User: Here is a nanobody designed against ribosome-binding factor A from an unclassified Candidatus Aminicenantes.

Target: MESGRRPKRVANLIKEALGPILVREFQGGGSGLITVTRVEMTADLQTARVYLSFFGGVPEQEVFELIEQRTGYLRKCIASEVKLKYNPHLIFVRDPAPEYERRLDRLMEHLKDEDK

Starting nanobody: QVQLQESGGGLVQPGGSLRLSCAASGSISSINYMGWYRQTPGNQRELVATIGSSGSAYYADSLKGRFTISRENAENTVYLQMNSLKPEDTAIYYCKYLAGFGDGPAEVYWGQGTQVTVSS

Co-folded model of the target and the binder:
Amino acid sequence: MESGRRPKRVANLIKEALGPILVREFQGGGSGLITVTRVEMTADLQTARVYLSFFGGVPEQEVFELIEQRTGYLRKCIASEVKLKYNPHLIFVRDPAPEYERRLDRLMEHLKDEDK
Amino acid sequence: QVQLQESGGGLVQPGGSLRLSCAASGSISSINYMGWYRQTPGNQRELVATIGSSGSAYYADSLKGRFTISRENAENTVYLQMNSLKPEDTAIYYCKYLAGFGDGPAEVYWGQGTQVTVSS
């Protein structure tokens, strides 16, 4: 019960720290084409599932693979910027299109209930 | 180690065309991306186009349709074909190579830049 709020606080700290790190490391600075859209923590705070979105201008497949190959390095970067009792393991997941997914969900619901 | 050699810049009249090339040499990783960025004095470097080692290309929205990025099968050379050039395209164009090797920071390499000037 009390522990349910702690994972959300840790998730936000990781999201805020990791965003600039990813832009610095894989984009070379400038406006963010790589975005951390959300972070989900396990209740024991040992694993962070990090959702990534790409705003175009960057080859998503190559950049995602480069990020995945560096989870250990990125974990170390987070540890140096955020004081956590446990330094979580990172699992990266593509967030393919939150906007696209919402649009698809509305379309599917429309088809299910009524006429198009 | 990766070295980038840019070429193809120069002076061209409005409406003209130029083709930039960037040859990468050295320890080329199988997963990488390359691209072109441009910068005018006093402004931030802006994205022009990128292309992954798989061949997928991306463009800044404002430039789509006028510029084409392509990549050789060897994945060591990228080209930027620039058509219908405008004075606003005047800038230093930089080639970028981004990849990683081993367990460490991503490796970013930039070319020295090639000047493109669109003027009468």

How does it sit?

Expert: With each chain numbered sequentially, the binder's CDR1 lies against target F26, V58, P59 and the helix carrying E62 to L66. CDR2 hydrogen-bonds to target G57 and E62, while CDR3 reaches target E25 to Q27, R70 and Y73. All structures and outcomes here come from computation, with no experimental measurement behind them.

User: What does S54K/G102R/A106S do?

Expert: It gives a predicted gain and becomes the incumbent, the design that further edits build on. In CDR2, binder K54 trades serine's side-chain hydrogen bond to target E62 for a salt bridge with E65. In CDR3, binder R102 bonds to the backbone of target Q69. Binder S106 gives up alanine's contact with target F26, but its hydroxyl bonds to E25 and R70. All suit a charged surface, though none can be credited alone.

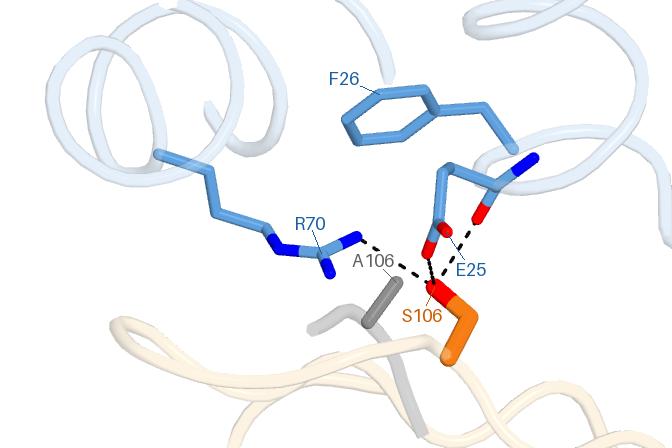
A106S beside target E25, F26 and R70, with the old side chain gray, the new one orange and target residues blue. Here and below, any dashes link polar atoms that lie close in one sampled model; the text counts only contacts that most of the models share.

User: And Y33Q/S56A/Y58N, across CDR1 and CDR2?

Expert: A large predicted loss, with no reliable placement of the binder. Binder Y33 covers target F26, V58, P59 and V63, and binder Y58 lies over target G56 and G57. Smaller polar amides probably cover these surfaces poorly. Binder S56, at target E62, also loses its hydroxyl.

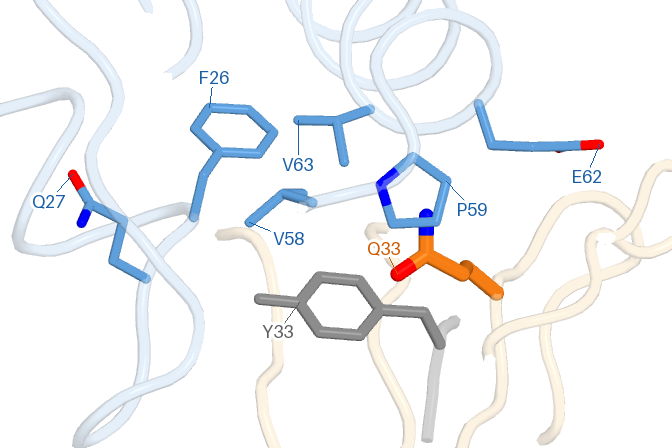
Y33Q among target F26, V58, P59 and V63.

User: How does Y33H/V108P fare?

Expert: The predicted loss is large, and the binding pose is uncertain. Histidine keeps a ring at binder 33 but is shorter and more polar, perhaps a poor match for that greasy patch. Proline replaces the CDR3 valine touching target G28 and may distort the backbone.

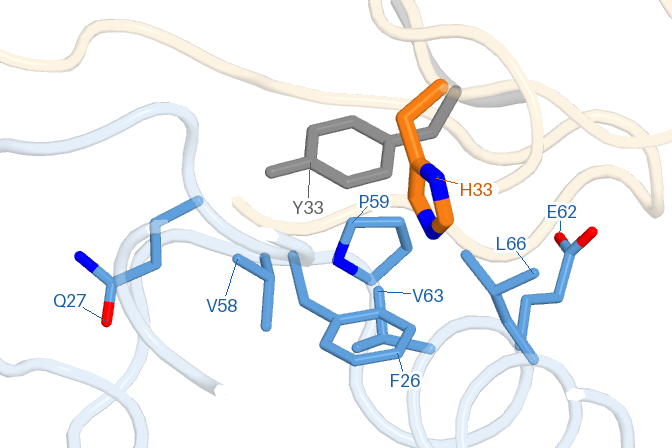
Y33H overlaid on the incumbent's pose, near target F26, P59 and V63.

User: What about I31S/L98H/R102L?

Expert: This mutant suffers a large predicted loss and has no dependable pose. In the incumbent, binder I31 touches target L66, and binder L98 rests against F26 and Q27. Both turn polar, which may weaken that packing, while leucine cannot supply binder R102's side-chain bond to target Q69.

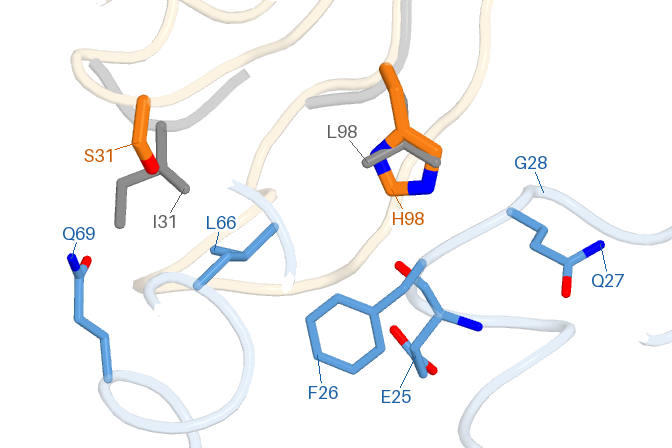
L98H and I31S on the incumbent's pose, near target F26, Q27 and L66.

User: And Y58F/P105L?

Expert: Again the predicted loss is large, leaving no trustworthy complex to inspect. Binder 58 loses only a hydroxyl over target G56 and G57. Binder P105 sits against target Y73, and its rigid ring may also shape CDR3. Either edit could be responsible.

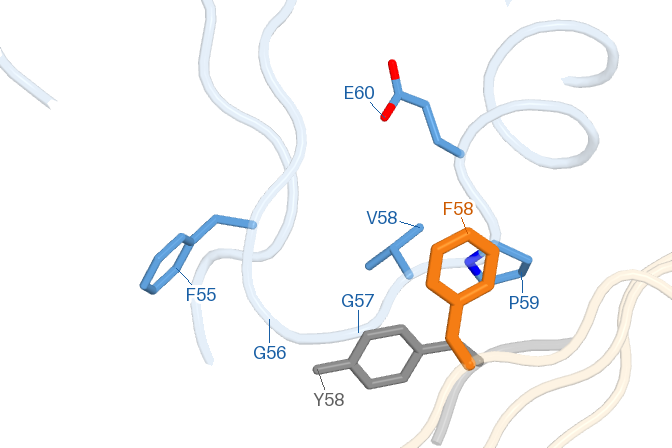
Y58F beside target G56, G57, V58 and P59.

User: What happens with Y33W/F101E?

Expert: A large predicted loss follows, with the docking unresolved. Tryptophan is bulkier and lacks the hydroxyl with which binder Y33 reaches target F26's backbone. Binder F101 bonds to target R70 through its backbone, which glutamate could also do, but its ring may support the loop.

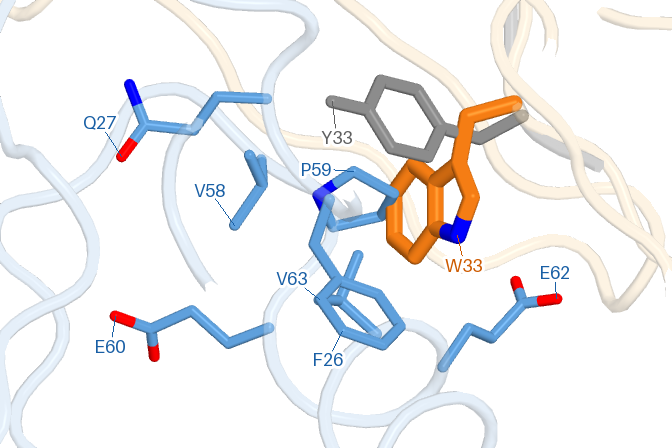
Y33W on the incumbent's pose, among target F26, V58, P59 and V63.

User: How about K54S/R102P/V108E?

Expert: It brings a large predicted loss and no settled pose. Restoring serine at binder 54 removes the charge that pairs with target E65. Proline cannot make binder R102's bond to target Q69, and glutamate puts a charge where binder V108 meets target G28.

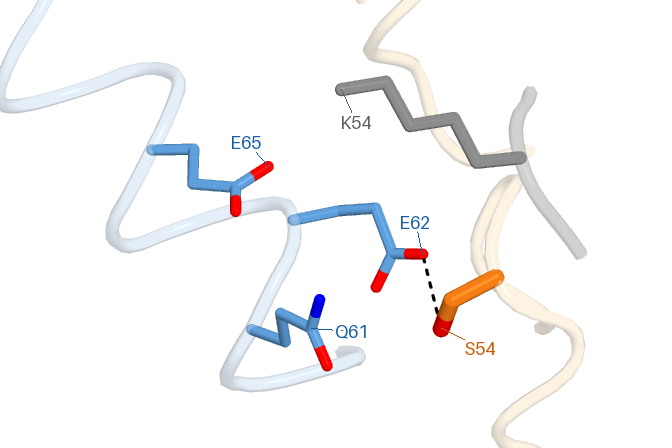
K54S beside target Q61, E62 and E65.

User: What does Y33K/Y58R give?

Expert: Another large predicted loss, with no credible arrangement of the chains. Both binder tyrosines become flexible and positively charged. The target has glutamates nearby, but these rings mainly cover uncharged surface at F26 and G56 to P59, where burying a charge is probably costly.

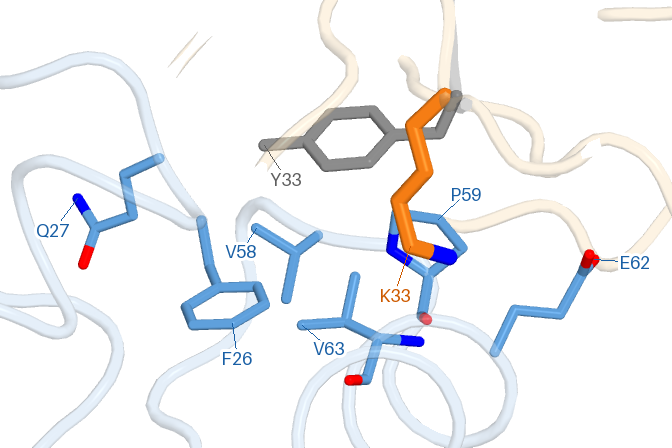
Y33K on the incumbent's pose, near target F26, P59, E62 and V63.

User: And D103E/V108P, both in CDR3?

Expert: The pair produces a large predicted loss, and the binder's position is unclear. Binder D103 only grazes target Y73, so its contacts explain little. V108P, beside target G28, has now appeared in two losing mutants, which casts suspicion on proline without isolating it.

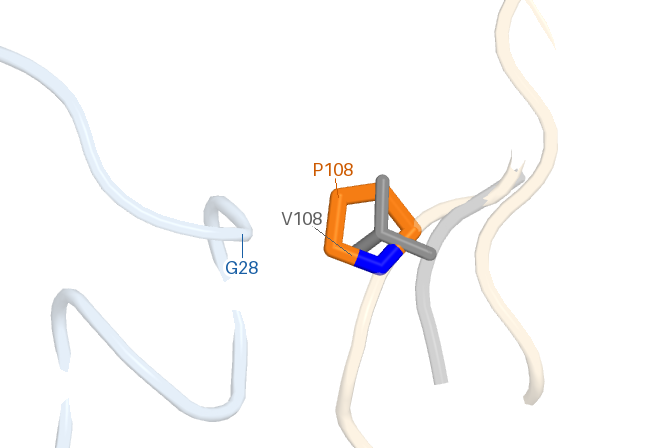
V108P on the incumbent's pose, next to target G28.

User: Where does I31L/L98N/V108D land?

Expert: At a large predicted loss, without a reliable pose. Binder 31 stays hydrophobic beside target L66. The harsher changes are probably at binder 98 and 108, where an amide and an acid replace the nonpolar side chains meeting target F26 to G28.

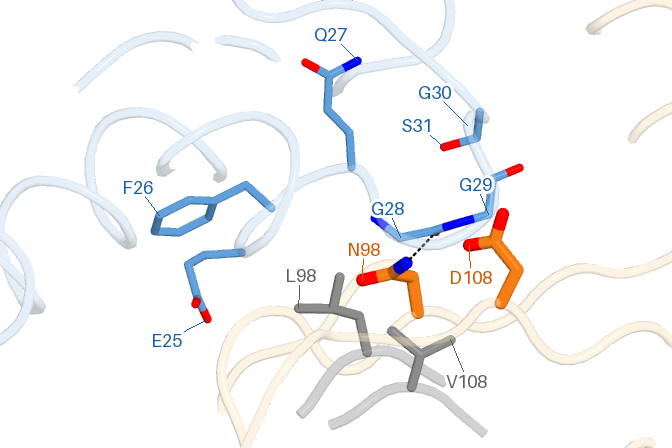
L98N and V108D along target E25 to S31.

User: What about L98P/D103E?

Expert: That too is a large predicted loss, with the placement in doubt. Proline shortens binder 98's reach toward target F26 and Q27 and removes a backbone NH. D103E, at the fringe near target Y73, recurs here, so it cannot be assumed harmless.

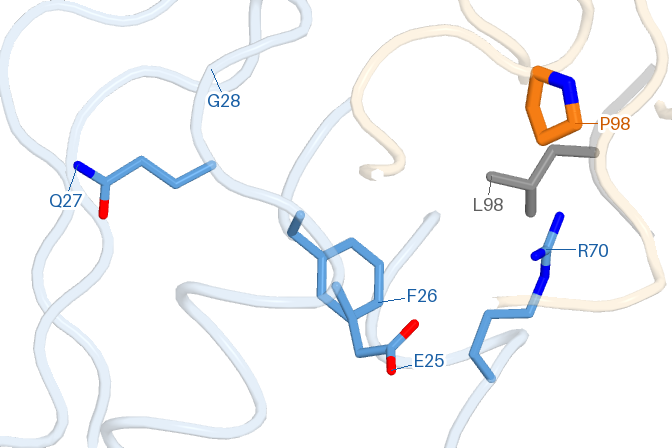
L98P near target E25, F26, Q27 and G28.

User: And L98Y/S106M?

Expert: This is a clear predicted loss, and the binder shifts. Binder Y98 bonds to target F26's backbone and touches G29 and L66. Binder M106 nestles against target F26, L66 and R70, but serine's hydrogen bonds to E25 and R70 are gone. Binder Y33 and S56 also lose bonds, to target F26 and E62 respectively. The new contacts apparently fail to compensate.

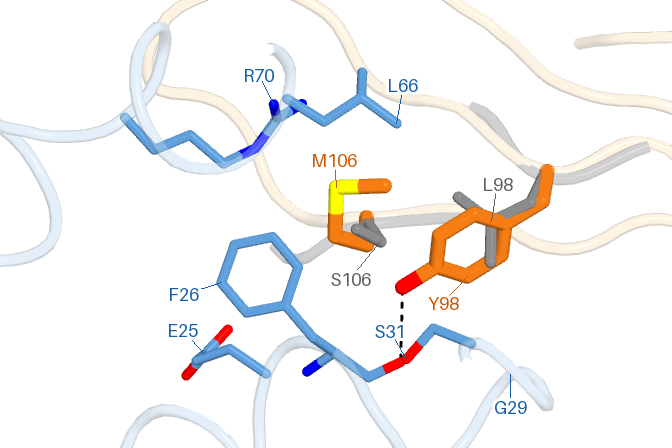
L98Y and S106M, with the old binder overlaid on the new pose, near target E25, F26, L66 and R70.

User: How does S56D/Y58K/G104R do?

Expert: The prediction is a large loss, with no well-defined complex. Aspartate at binder 56 could repel target E62, and lysine replaces the ring over target G56 and G57. Binder G104 bonds to target R70 through its backbone, so arginine there risks both crowding and repulsion.

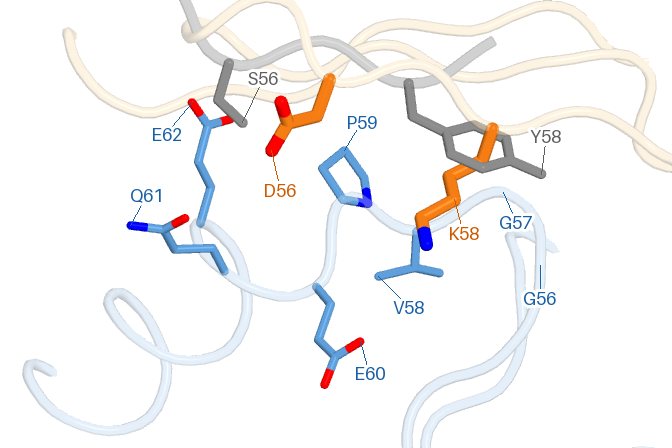
Y58K and S56D along target G56 to E62.

User: What about S53R/G100I?

Expert: A predicted gain makes this the new incumbent. In CDR3, binder I100 leans against target R70, which glycine hardly reached; arginine's long stem offers a surface for nonpolar packing. In CDR2, binder R53 makes no stable contact, and serine's backbone bond to target E62 disappears. Binder Y33 now bonds to target E62 and leaves F26, P59 and V63. Isoleucine is the more visible contributor, but neither edit is isolated.

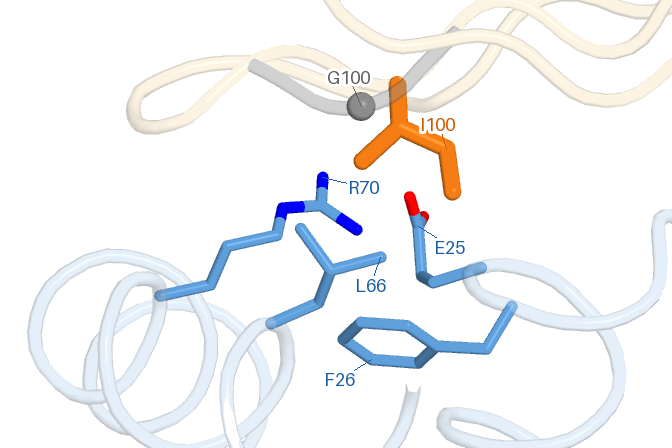
G100I near target E25, F26, L66 and R70.

User: And I31L/Y33L, both in CDR1?

Expert: These yield a predicted gain and are carried forward as the incumbent. Binder L31 keeps the contact with target L66. Binder L33 gives up tyrosine's bond to target E62 and fits against V63 as well as L66. Binder T50 and R53 also form bonds, to target G57 and E62 respectively. A compact nonpolar side chain at 33 may seat better than the polar or bulky replacements, though those had different partner edits and an earlier incumbent.

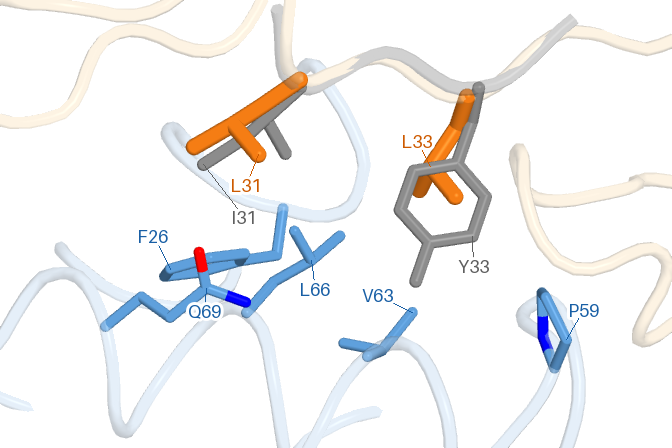
Y33L and I31L, with the old binder overlaid on the new pose, near target F26, V63 and L66.

User: What does G52H/K96H do?

Expert: It causes a large predicted loss. Binder H52 presses against target E62 where glycine made only slight contact, and binder H96 bonds to target G28's backbone instead of Q27's. Meanwhile binder L33 loses target V63 and L66, and binder R53 loses its bond to E62. The added bulk at 52 may wedge the surfaces apart, though the edit at 96 could contribute.

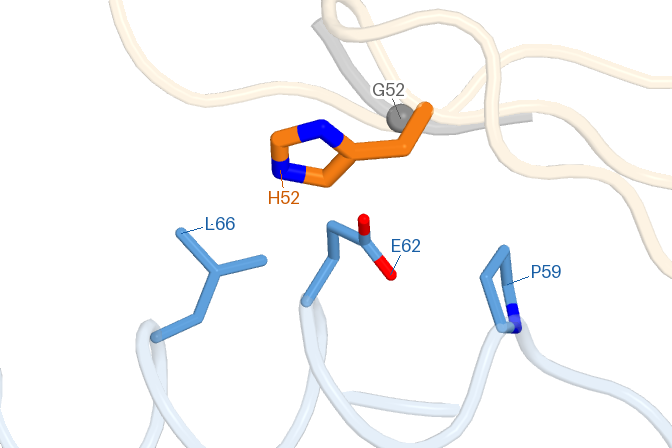
G52H beside target P59, E62 and L66.

User: How about L31N/A57I?

Expert: The prediction is essentially unchanged, so the incumbent stays. Binder N31 still touches target L66, suggesting that this position need not be hydrophobic. Binder I57, like alanine, merely brushes target P59. Nearby, binder L33 swaps target L66 for P59, and binder S56 loses a bond to target E62.

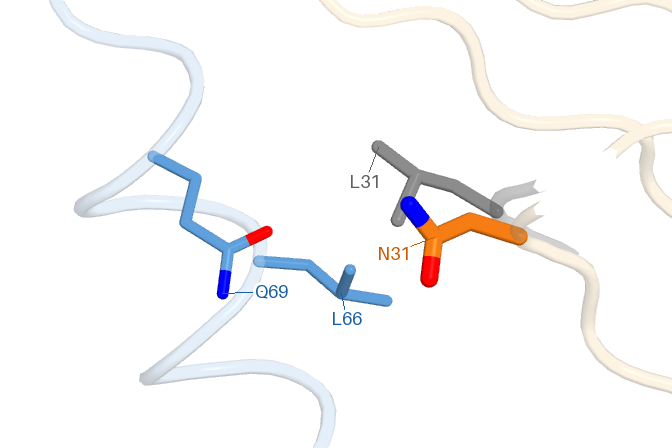
L31N beside target L66 and Q69.

User: And R102L/P105Y/S106T?

Expert: Together they incur a large predicted loss, with no convincing pose. Leucine cannot make binder R102's bond to target Q69, and tyrosine replaces the rigid proline against target Y73. Threonine keeps a hydroxyl at binder 106, but its methyl group might disturb the bonds to target E25 and R70.

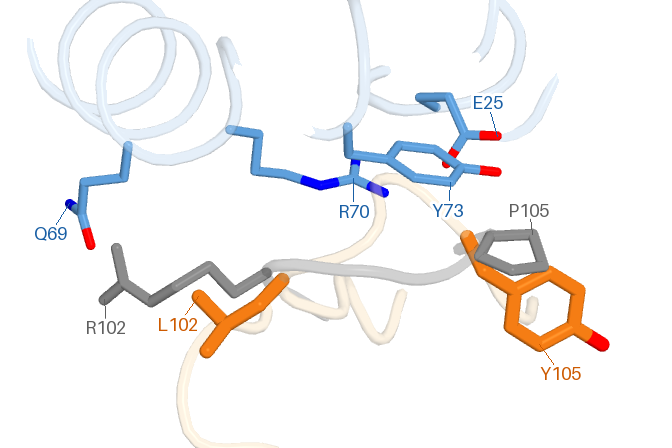
R102L and P105Y on the incumbent's pose, near target Q69, R70 and Y73.

User: What does A57F/Y58I give?

Expert: No appreciable predicted change, and the incumbent remains. Binder I58 covers target G56 to P59 as tyrosine does, so an aromatic ring seems unnecessary there. Binder F57 stays at the edge of target P59. Binder L33 loses its contact with target L66, and binder S56 loosens its hold on E62, at little apparent net cost.

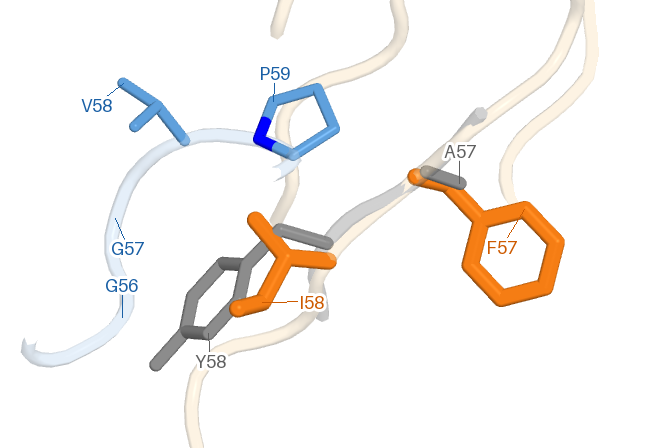
Y58I and A57F beside target G56, G57, V58 and P59.

User: Which design is best overall?

Expert: The incumbent carrying I31L/Y33L/S53R/S54K/G100I/G102R/A106S. It shows a large predicted gain over the start, with a confidently modelled interface, though real binding is unknown.

Final nanobody: QVQLQESGGGLVQPGGSLRLSCAASGSISSLNLMGWYRQTPGNQRELVATIGRKGSAYYADSLKGRFTISRENAENTVYLQMNSLKPEDTAIYYCKYLAIFRDGPSEVYWGQGTQVTVSS

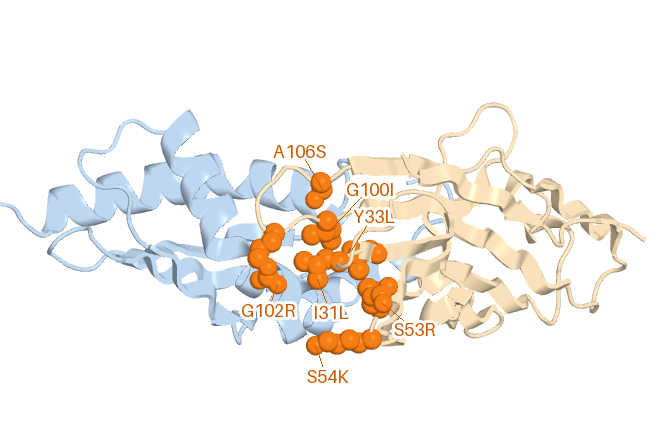
The final complex, with the target pale blue, the binder pale orange and the changed side chains as orange spheres.

User: So what does this target want from a binder?

Expert: The predictions favor nonpolar packing flanked by well-placed hydrogen bonds. Leucines at binder 33 and 98 meet target V63, L66 and F26, isoleucine at 100 meets R70, and valine at 108 meets G28. Either tyrosine or isoleucine at binder 58 can cover target G56 to P59.

Around these, they favor binder K54 pairing with target E65, the CDR2 backbone and S56 holding E62, and binder T50 and K96 bonding to the backbone of target G57 and Q27. CDR3 is best served by a small hydroxyl at 106 for target E25 and R70, arginine at 102 for Q69, and proline at 105 against Y73, with backbone bonds from binder 101 and 104 to target R70. Binder 31 and 57 appear more tolerant.

Because every mutant combines edits, the cautions are inferences. The predictions disfavor polar or charged replacements at binder 33, 58, 98 and 108, new prolines in CDR3, an acid facing target E62, and bulk at binder 52, 104 or 106.